# A nanobody against a DUF1801 protein from Boseongicola

The nanobody covers a patch of the Boseongicola sp. DUF1801 domain-containing protein where helices and loops present leucines among acidic side chains. Nothing here has been measured: both the structures and the outcomes are computed predictions.

Target sequence: MVKYTAETPQAYLSELDEDWRKERLLAIRAIIQDTVPELSEGIAYGMLGFERDGSVFCHLNAQRAFVGLYLGDVARLDPDGELTSDLNVGKGCIRVRKSDDLDVLRTLIELKADLPDDTGGC

Starting nanobody: QVQLVESGGGLVQAGGSLRLSCAASGITISRLDIAWYRQDPGKQRALVARIYPPNYTKYDDSVKGRFTISRDNAKNTVHLQMNSLKPEDTAVYYCNAFDRRVGEQYWGQGTQVTVSS

Here is the predicted structure of the unmutated complex.
């Protein structure tokens, strides 16, 4: 895990290495903000954090080998695993690789936005 | 009460096309997962295609490039356009709706598709 000590989203983004992980992170960040514009962006646990109504919606960070998208319990969004079948899914998180389909991520974010916020996480 | 009614099945020659429709009543489909399943005699229903809100689609590998699922929210209807049909596509096709917010599934009665060689 690459640790970032930035105190603001702008500082976090400026500290990222200029590679595919930054490109993917920026694309996913845009999807989050376009899909759920009421989210408040900040820093939590050394990651970009997005909150709605006092509850965590998701976290997003660049890791050494992937971009981490932390949506909570993915099984709540995709109970039969069919939507996420081609993604690297962990408990409460998705490890986004260089060539993963971002449209699946947009769909997951839309599905989560339509459900009541939960208190769970990675 | 929720109803899903399939139509558009029938007999067609190999290489032909059919368009299945699933008309919903008693529920609005715009926020639902809608899928088409097929059932062969003596087997469990198998997923053919699914459309997630708003319009993300997934297909079984055997139908990719030949079948297209689409949603018409104004008519509260989902379609399966079936092109380049093969005898192997012969089955009863079912419409399924899943409402993630309440965890409920709904099924139609099925429509027979028969593809002759």

Residues are numbered sequentially along each chain, not by an antibody scheme. The target's Leu77, Pro79, Leu83, Val104, Leu111 and Leu115 offer nonpolar surface to the binder's CDR2 and CDR3 loops, while its Asp80 and Asp114 pair with binder arginines.

All substitutions are in the binder. Each mutant is made from and compared with the baseline, the best design so far, which is initially the starting nanobody.

## Mutant 1

Arg31 to Gly with Arg50 to Gln comes out far behind in the prediction. In the baseline, Arg31 in CDR1 forms a salt bridge with target Asp114, and Arg50 in CDR2 with target Asp80. The mutant cannot be placed reliably, plausibly because neither replacement offers these acids a positive charge.

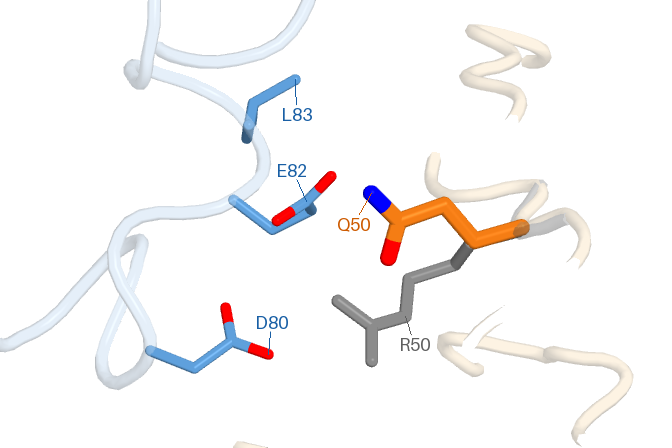
Arg50 to Gln, overlaid on the baseline pose, with the old side chain gray, the new one orange, and target Asp80, Glu82 and Leu83 blue. In every panel, a dashed line is a polar contact in that particular model; the discussion ignores those that don't recur across predictions.

## Mutant 2

With Tyr52 to Trp and Lys58 to Gln, both in CDR2, predicted affinity is far lower. Tyr52 rests against target Leu83 and Thr107 and hydrogen-bonds to the Leu83 backbone. Lys58 hydrogen-bonds to target Ser85 and the Glu82 backbone. The new pose is uncertain, but tryptophan may fit poorly and glutamine may lack lysine's reach.

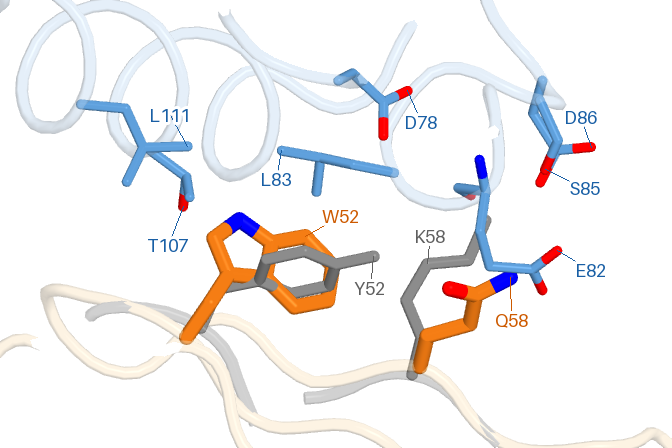
Tyr52 to Trp and Lys58 to Gln, overlaid on the baseline pose near target Glu82, Leu83, Ser85 and Thr107.

## Mutant 3

Lys58 to Met and Phe98 to Ile leave the design far behind in the prediction. Methionine touches target Glu82 and Leu83 but loses lysine's hydrogen bonds, and Ile98 in CDR3 gives up the ring's contact with target Pro79. Elsewhere, binder Tyr52 loses its backbone hydrogen bond and binder Arg100 leaves target Leu115. A new salt bridge from binder Arg50 to target Glu82 apparently does not compensate.

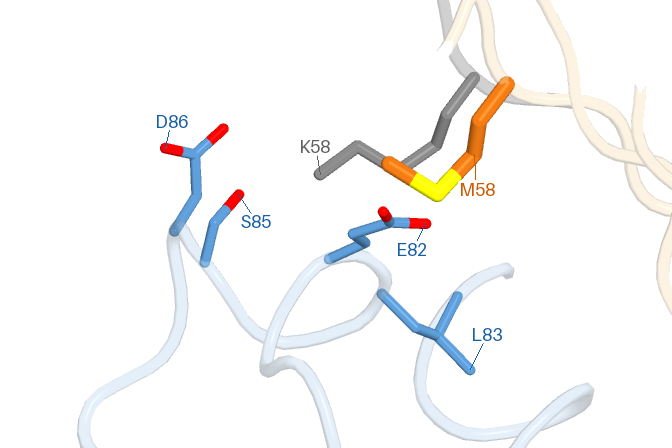
Lys58 to Met beside target Glu82, Leu83 and Ser85.

## Mutant 4

Tyr52 to Lys with Arg101 to Tyr gives much lower predicted affinity. Arg101 in CDR3 only grazes target Asp114 and Leu115, whereas Tyr52 lies against target Leu83, where a flexible, charged chain may replace a ring poorly. No dependable pose emerges to confirm this.

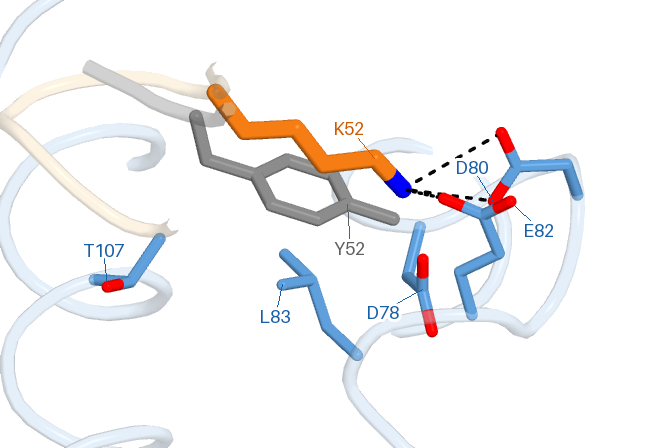
Tyr52 to Lys near target Asp78, Glu82, Leu83 and Thr107.

## Mutant 5

Phe98 to Val plus Arg101 to Leu falls far behind in the prediction, and the binding mode is unresolved. Valine is probably too short to reach target Pro79 as phenylalanine does, while leucine removes a positive charge near target Asp114. Either could matter.

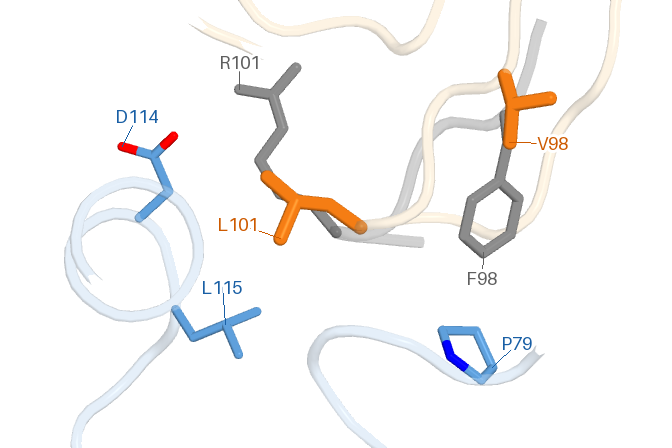
Phe98 to Val and Arg101 to Leu with target Pro79, Asp114 and Leu115.

## Mutant 6

For Tyr52 to Val with Pro53 to Thr, predicted affinity is far lower. In the baseline, Pro53 sits against target Leu111 and restricts the CDR2 backbone next to Tyr52. The mutant has no trustworthy pose, perhaps because losing both rings alters the loop's shape and shrinks its nonpolar surface.

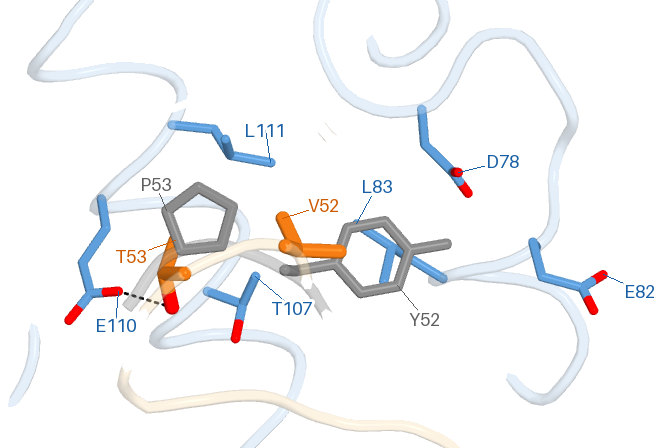
Tyr52 to Val and Pro53 to Thr near target Leu83, Thr107 and Leu111.

## Mutant 7

Tyr52 to Arg with Arg100 to His comes out far behind in the prediction. Arg100 in CDR3 lies along target Leu77, Leu111 and Leu115 and hydrogen-bonds to the Leu77 backbone. Its long chain and polar tip suit that double role. Histidine may be too short for it, and Arg52 brings charge toward target Leu83, though the new contacts cannot be established.

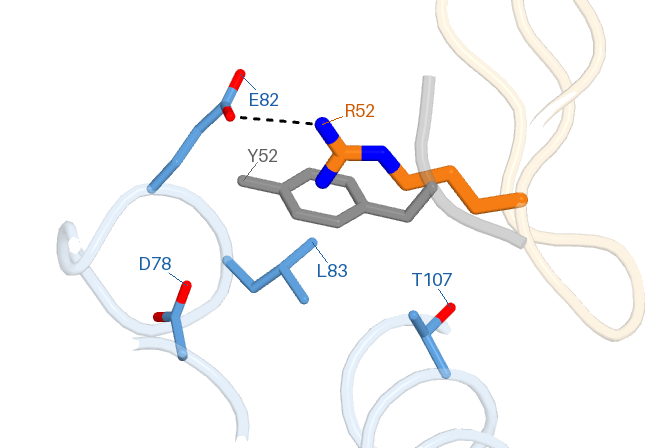
Tyr52 to Arg near target Asp78, Glu82, Leu83 and Thr107.

## Mutant 8

Thr57 to Ala with Gly103 to Glu comes out ahead in the prediction. Neither binder position, in CDR2 and CDR3 respectively, touches the target consistently before or after, so the contacts do not explain the gain. Both substitutions are carried forward in the new baseline.

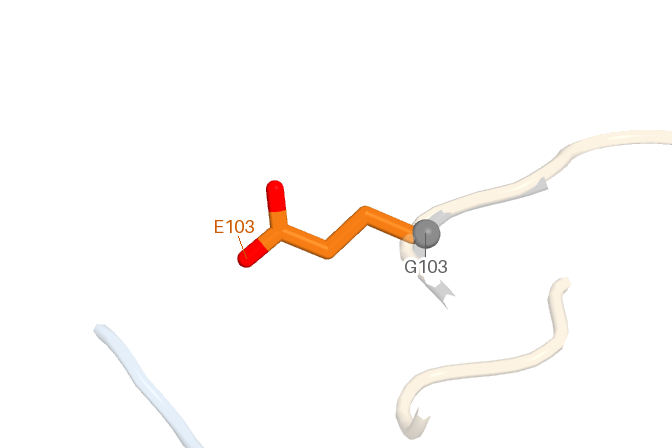
Gly103 to Glu, with no target residue close enough to draw.

## Mutant 9

With Arg100 to Leu and Gln105 to Asn, predicted affinity is far lower. Leu100 keeps contact with target Leu77, Leu111 and Leu115 and adds Pro79, but loses the hydrogen bond to the Leu77 backbone. Binder position 105 makes no lasting contact in either form. This suggests that nonpolar contact cannot replace arginine's polar tip, although an indirect effect of Asn105 remains possible.

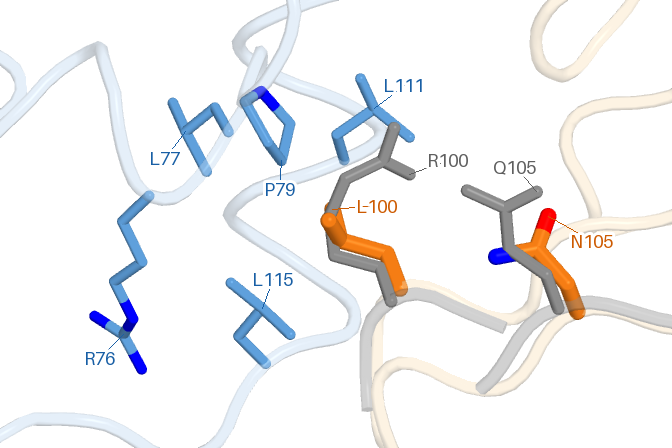
Arg100 to Leu and Gln105 to Asn with target Leu77, Pro79, Leu111 and Leu115.

## Mutant 10

Arg31 to Tyr and Arg50 to Lys put the design behind in the prediction, though less severely than the earlier losses. Lys50 preserves the salt bridge with target Asp80, whereas Tyr31 merely brushes target Asp114 and cannot pair with its charge. The lost bridge is a likely cost, and the retained one may limit the damage.

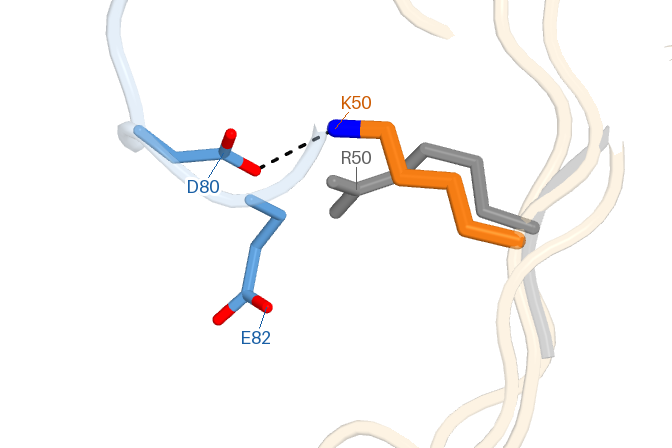
Arg50 to Lys beside target Asp80 and Glu82.

## Mutant 11

Arg50 to His with Tyr52 to Lys lowers predicted affinity sharply and yields no reliable complex. Histidine, short and mostly neutral, is unlikely to maintain the salt bridge to target Asp80. Lysine restores a positive charge nearby, but at the expense of the ring against target Leu83.

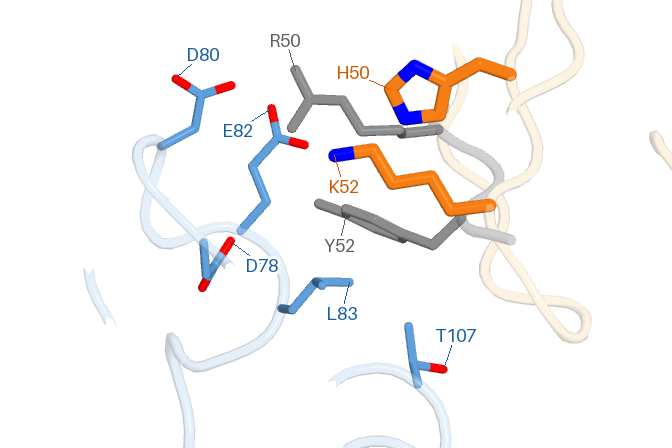
Arg50 to His and Tyr52 to Lys near target Asp80, Glu82 and Leu83.

## Mutant 12

Asp33 to Val with Tyr52 to Phe ends up far behind in the prediction. Phe52 still meets target Leu83 and Thr107, and now Glu82, but lacks the hydroxyl for the backbone hydrogen bond. In CDR1, Val33 loses aspartate's faint contact with target Leu111.

The wider interface shifts too. Binder Arg50 trades target Asp80 for Glu82, framework Leu47 leaves target Glu82, and binder Tyr56 loses its hydrogen bond to target Asp101. The binder's Pro53 backbone gains a hydrogen bond to target Thr107, and its Pro54 reaches target Arg106. The tyrosine hydroxyl may help align the loop, but its effect cannot be separated from that of Val33.

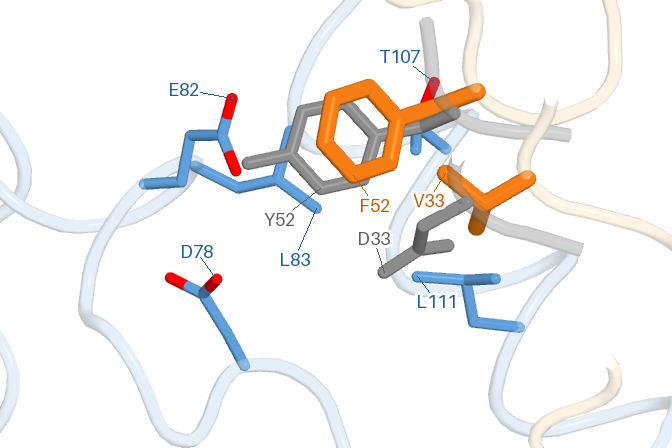
Asp33 to Val and Tyr52 to Phe near target Glu82, Leu83, Thr107 and Leu111.

## Mutant 13

With Pro54 to Gly and Asn55 to Gly, predicted affinity is higher. Pro54 leans on target Glu110, which Gly54 hardly reaches, and position 55 has no persistent contact either way. Binder Tyr56 also loses its hydrogen bond to target Asp101. The contacts therefore do not account for the gain, though glycines may let the CDR2 turn relax. Both substitutions join the baseline.

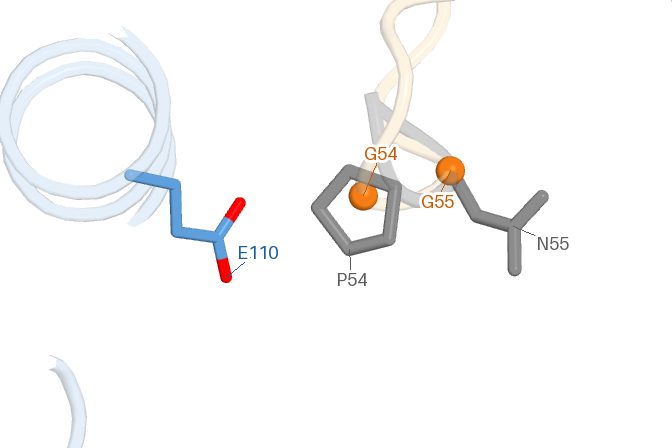
Pro54 to Gly and Asn55 to Gly beside target Glu110.

## Mutant 14

Tyr52 to Leu plus Pro53 to Leu comes out far behind in the prediction. In the current baseline, Tyr52 contacts target Leu83 and Thr107, and Pro53 contacts target Leu111. Both replacements are nonpolar, yet no convincing pose results, suggesting that shape matters here as well as hydrophobicity.

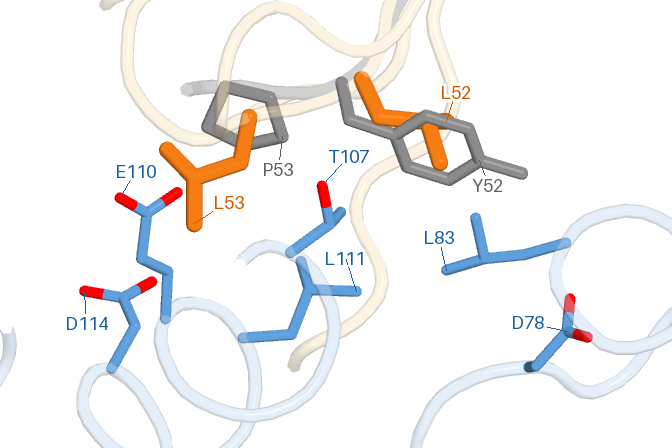
Tyr52 to Leu and Pro53 to Leu near target Leu83, Thr107 and Leu111.

## Mutant 15

After Tyr52 to Ile and Arg100 to Leu, predicted affinity is much lower. The placement is uncertain, but isoleucine lacks the flat face that meets target Leu83, and leucine cannot supply arginine's hydrogen bond to target Leu77, as mutant 9 shows.

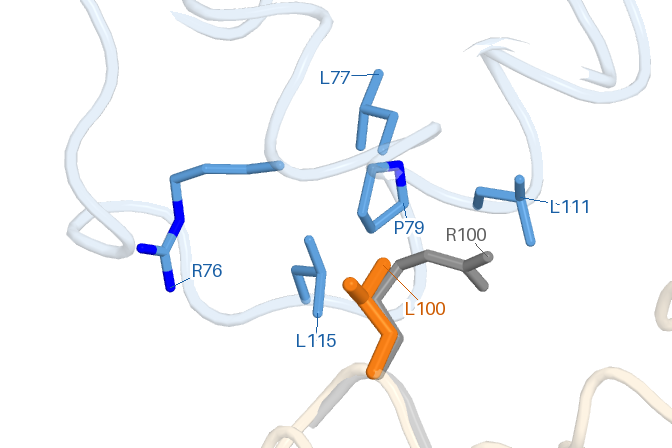
Arg100 to Leu, overlaid on the baseline pose near target Leu77, Leu111 and Leu115.

## Mutant 16

Arg50 to Leu with Arg100 to His drops far behind in the prediction, with no settled pose. Leucine cannot form the salt bridge to target Asp80, and histidine probably cannot span the target leucines as Arg100 does. Losing positive charge may also weaken attraction to this acidic surface.

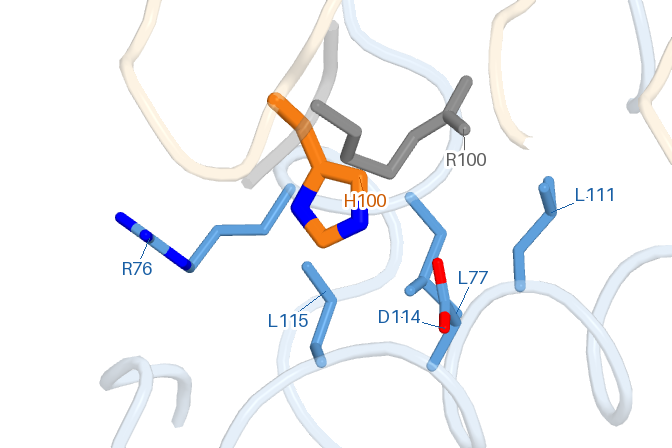
Arg100 to His, overlaid on the baseline pose near target Leu77, Leu111, Asp114 and Leu115.

## Mutant 17

Tyr52 to Met and Phe98 to Trp give far lower predicted affinity. Methionine replaces the ring at target Leu83 and Thr107 with a flexible chain, while tryptophan enlarges the ring at target Pro79. Either may spoil the fit, but the modelled complex is too uncertain to tell.

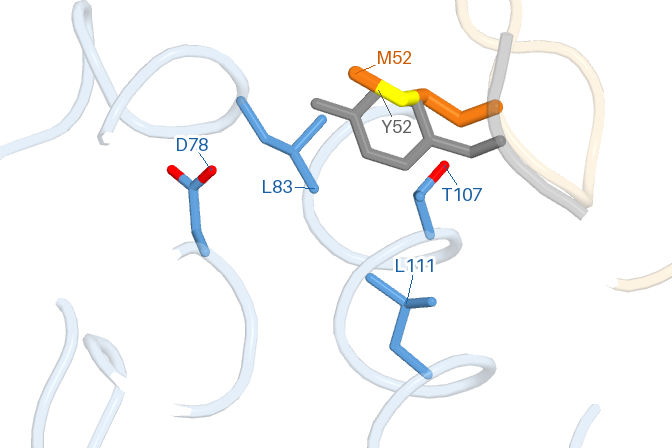
Tyr52 to Met near target Leu83, Thr107 and Leu111.

## Mutant 18

Tyr52 to Arg with Arg100 to Gly lands far behind in the prediction. Glycine removes the whole side chain that covers target Leu77, Leu111 and Leu115. Net charge is unchanged, yet no credible pose forms, so overall charge alone seems insufficient.

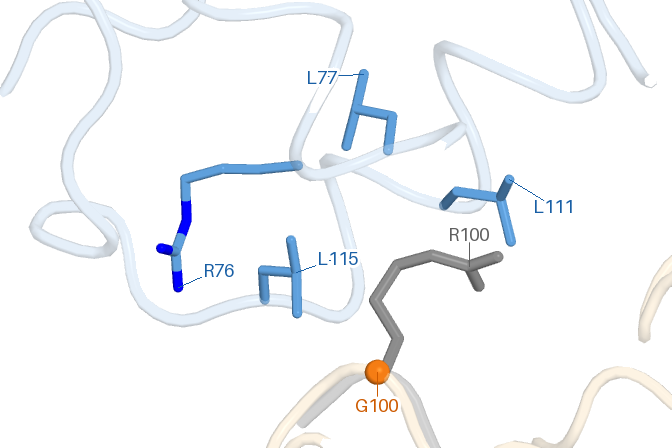
Arg100 to Gly, overlaid on the baseline pose near target Leu77, Leu111 and Leu115.

## Mutant 19

With Tyr52 to Arg and Tyr56 to Phe, predicted affinity is far lower. Tyr56 in CDR2 nestles against target Leu83, Asp103, Val104 and Thr107, contacts that phenylalanine could in principle keep. Arg52, shared with mutants 7 and 18, is the likelier cause, but it is never tested alone and this pose is unreliable.

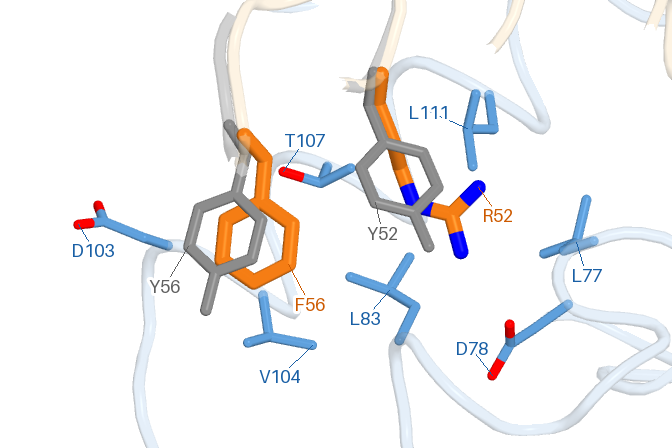
Tyr52 to Arg and Tyr56 to Phe, overlaid on the baseline pose near target Leu83, Asp103, Val104 and Thr107.

## The resulting design

The best design is mutant 13, which carries Pro54 to Gly, Asn55 to Gly, Thr57 to Ala and Gly103 to Glu. It comes out ahead of the starting nanobody in the prediction, and its interface is modelled with confidence.

Final nanobody: QVQLVESGGGLVQAGGSLRLSCAASGITISRLDIAWYRQDPGKQRALVARIYPGGYAKYDDSVKGRFTISRDNAKNTVHLQMNSLKPEDTAVYYCNAFDRRVEEQYWGQGTQVTVSS

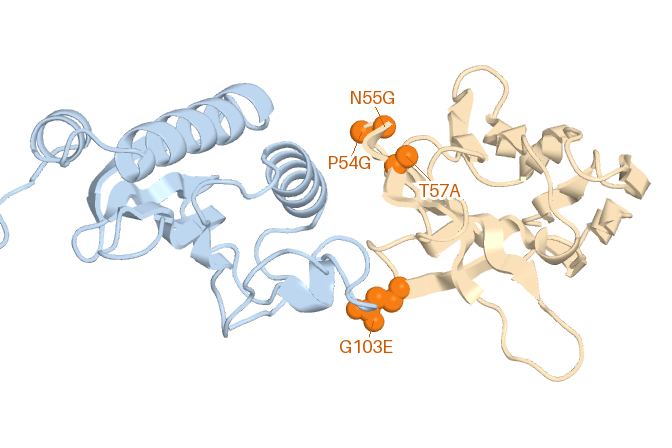
The final complex, with the target pale blue, the binder pale orange, and side chains that differ from the start as orange spheres.

## What this target wants from a binder

The predictions favor positive side chains facing the target's acids: binder Arg31 at Asp114, and binder Arg50 at Asp80, where lysine can also form the bridge. They favor rings on the nonpolar surface, with binder Tyr52 and Tyr56 against target Leu83 and Thr107, binder Pro53 against target Leu111, and binder Phe98 against target Pro79. They also favor long hydrogen-bond donors. Binder Lys58 reaches target Ser85 and the Glu82 backbone, and binder Arg100 bonds to the target's Leu77 backbone while covering the neighboring leucines. Framework Leu47 adds contact with target Glu82.

The changes to avoid, by these predictions, are neutralizing those arginines, exchanging the donors for nonpolar chains, and replacing Tyr52, since every mutant without it falls far behind, even those with another aromatic ring. Because substitutions always come in pairs, these single-position preferences remain inferences. The predicted gains come from keeping the main contact residues and changing positions at or beyond the edge of the interface, with small residues at binder positions 54, 55 and 57 and glutamate at binder position 103.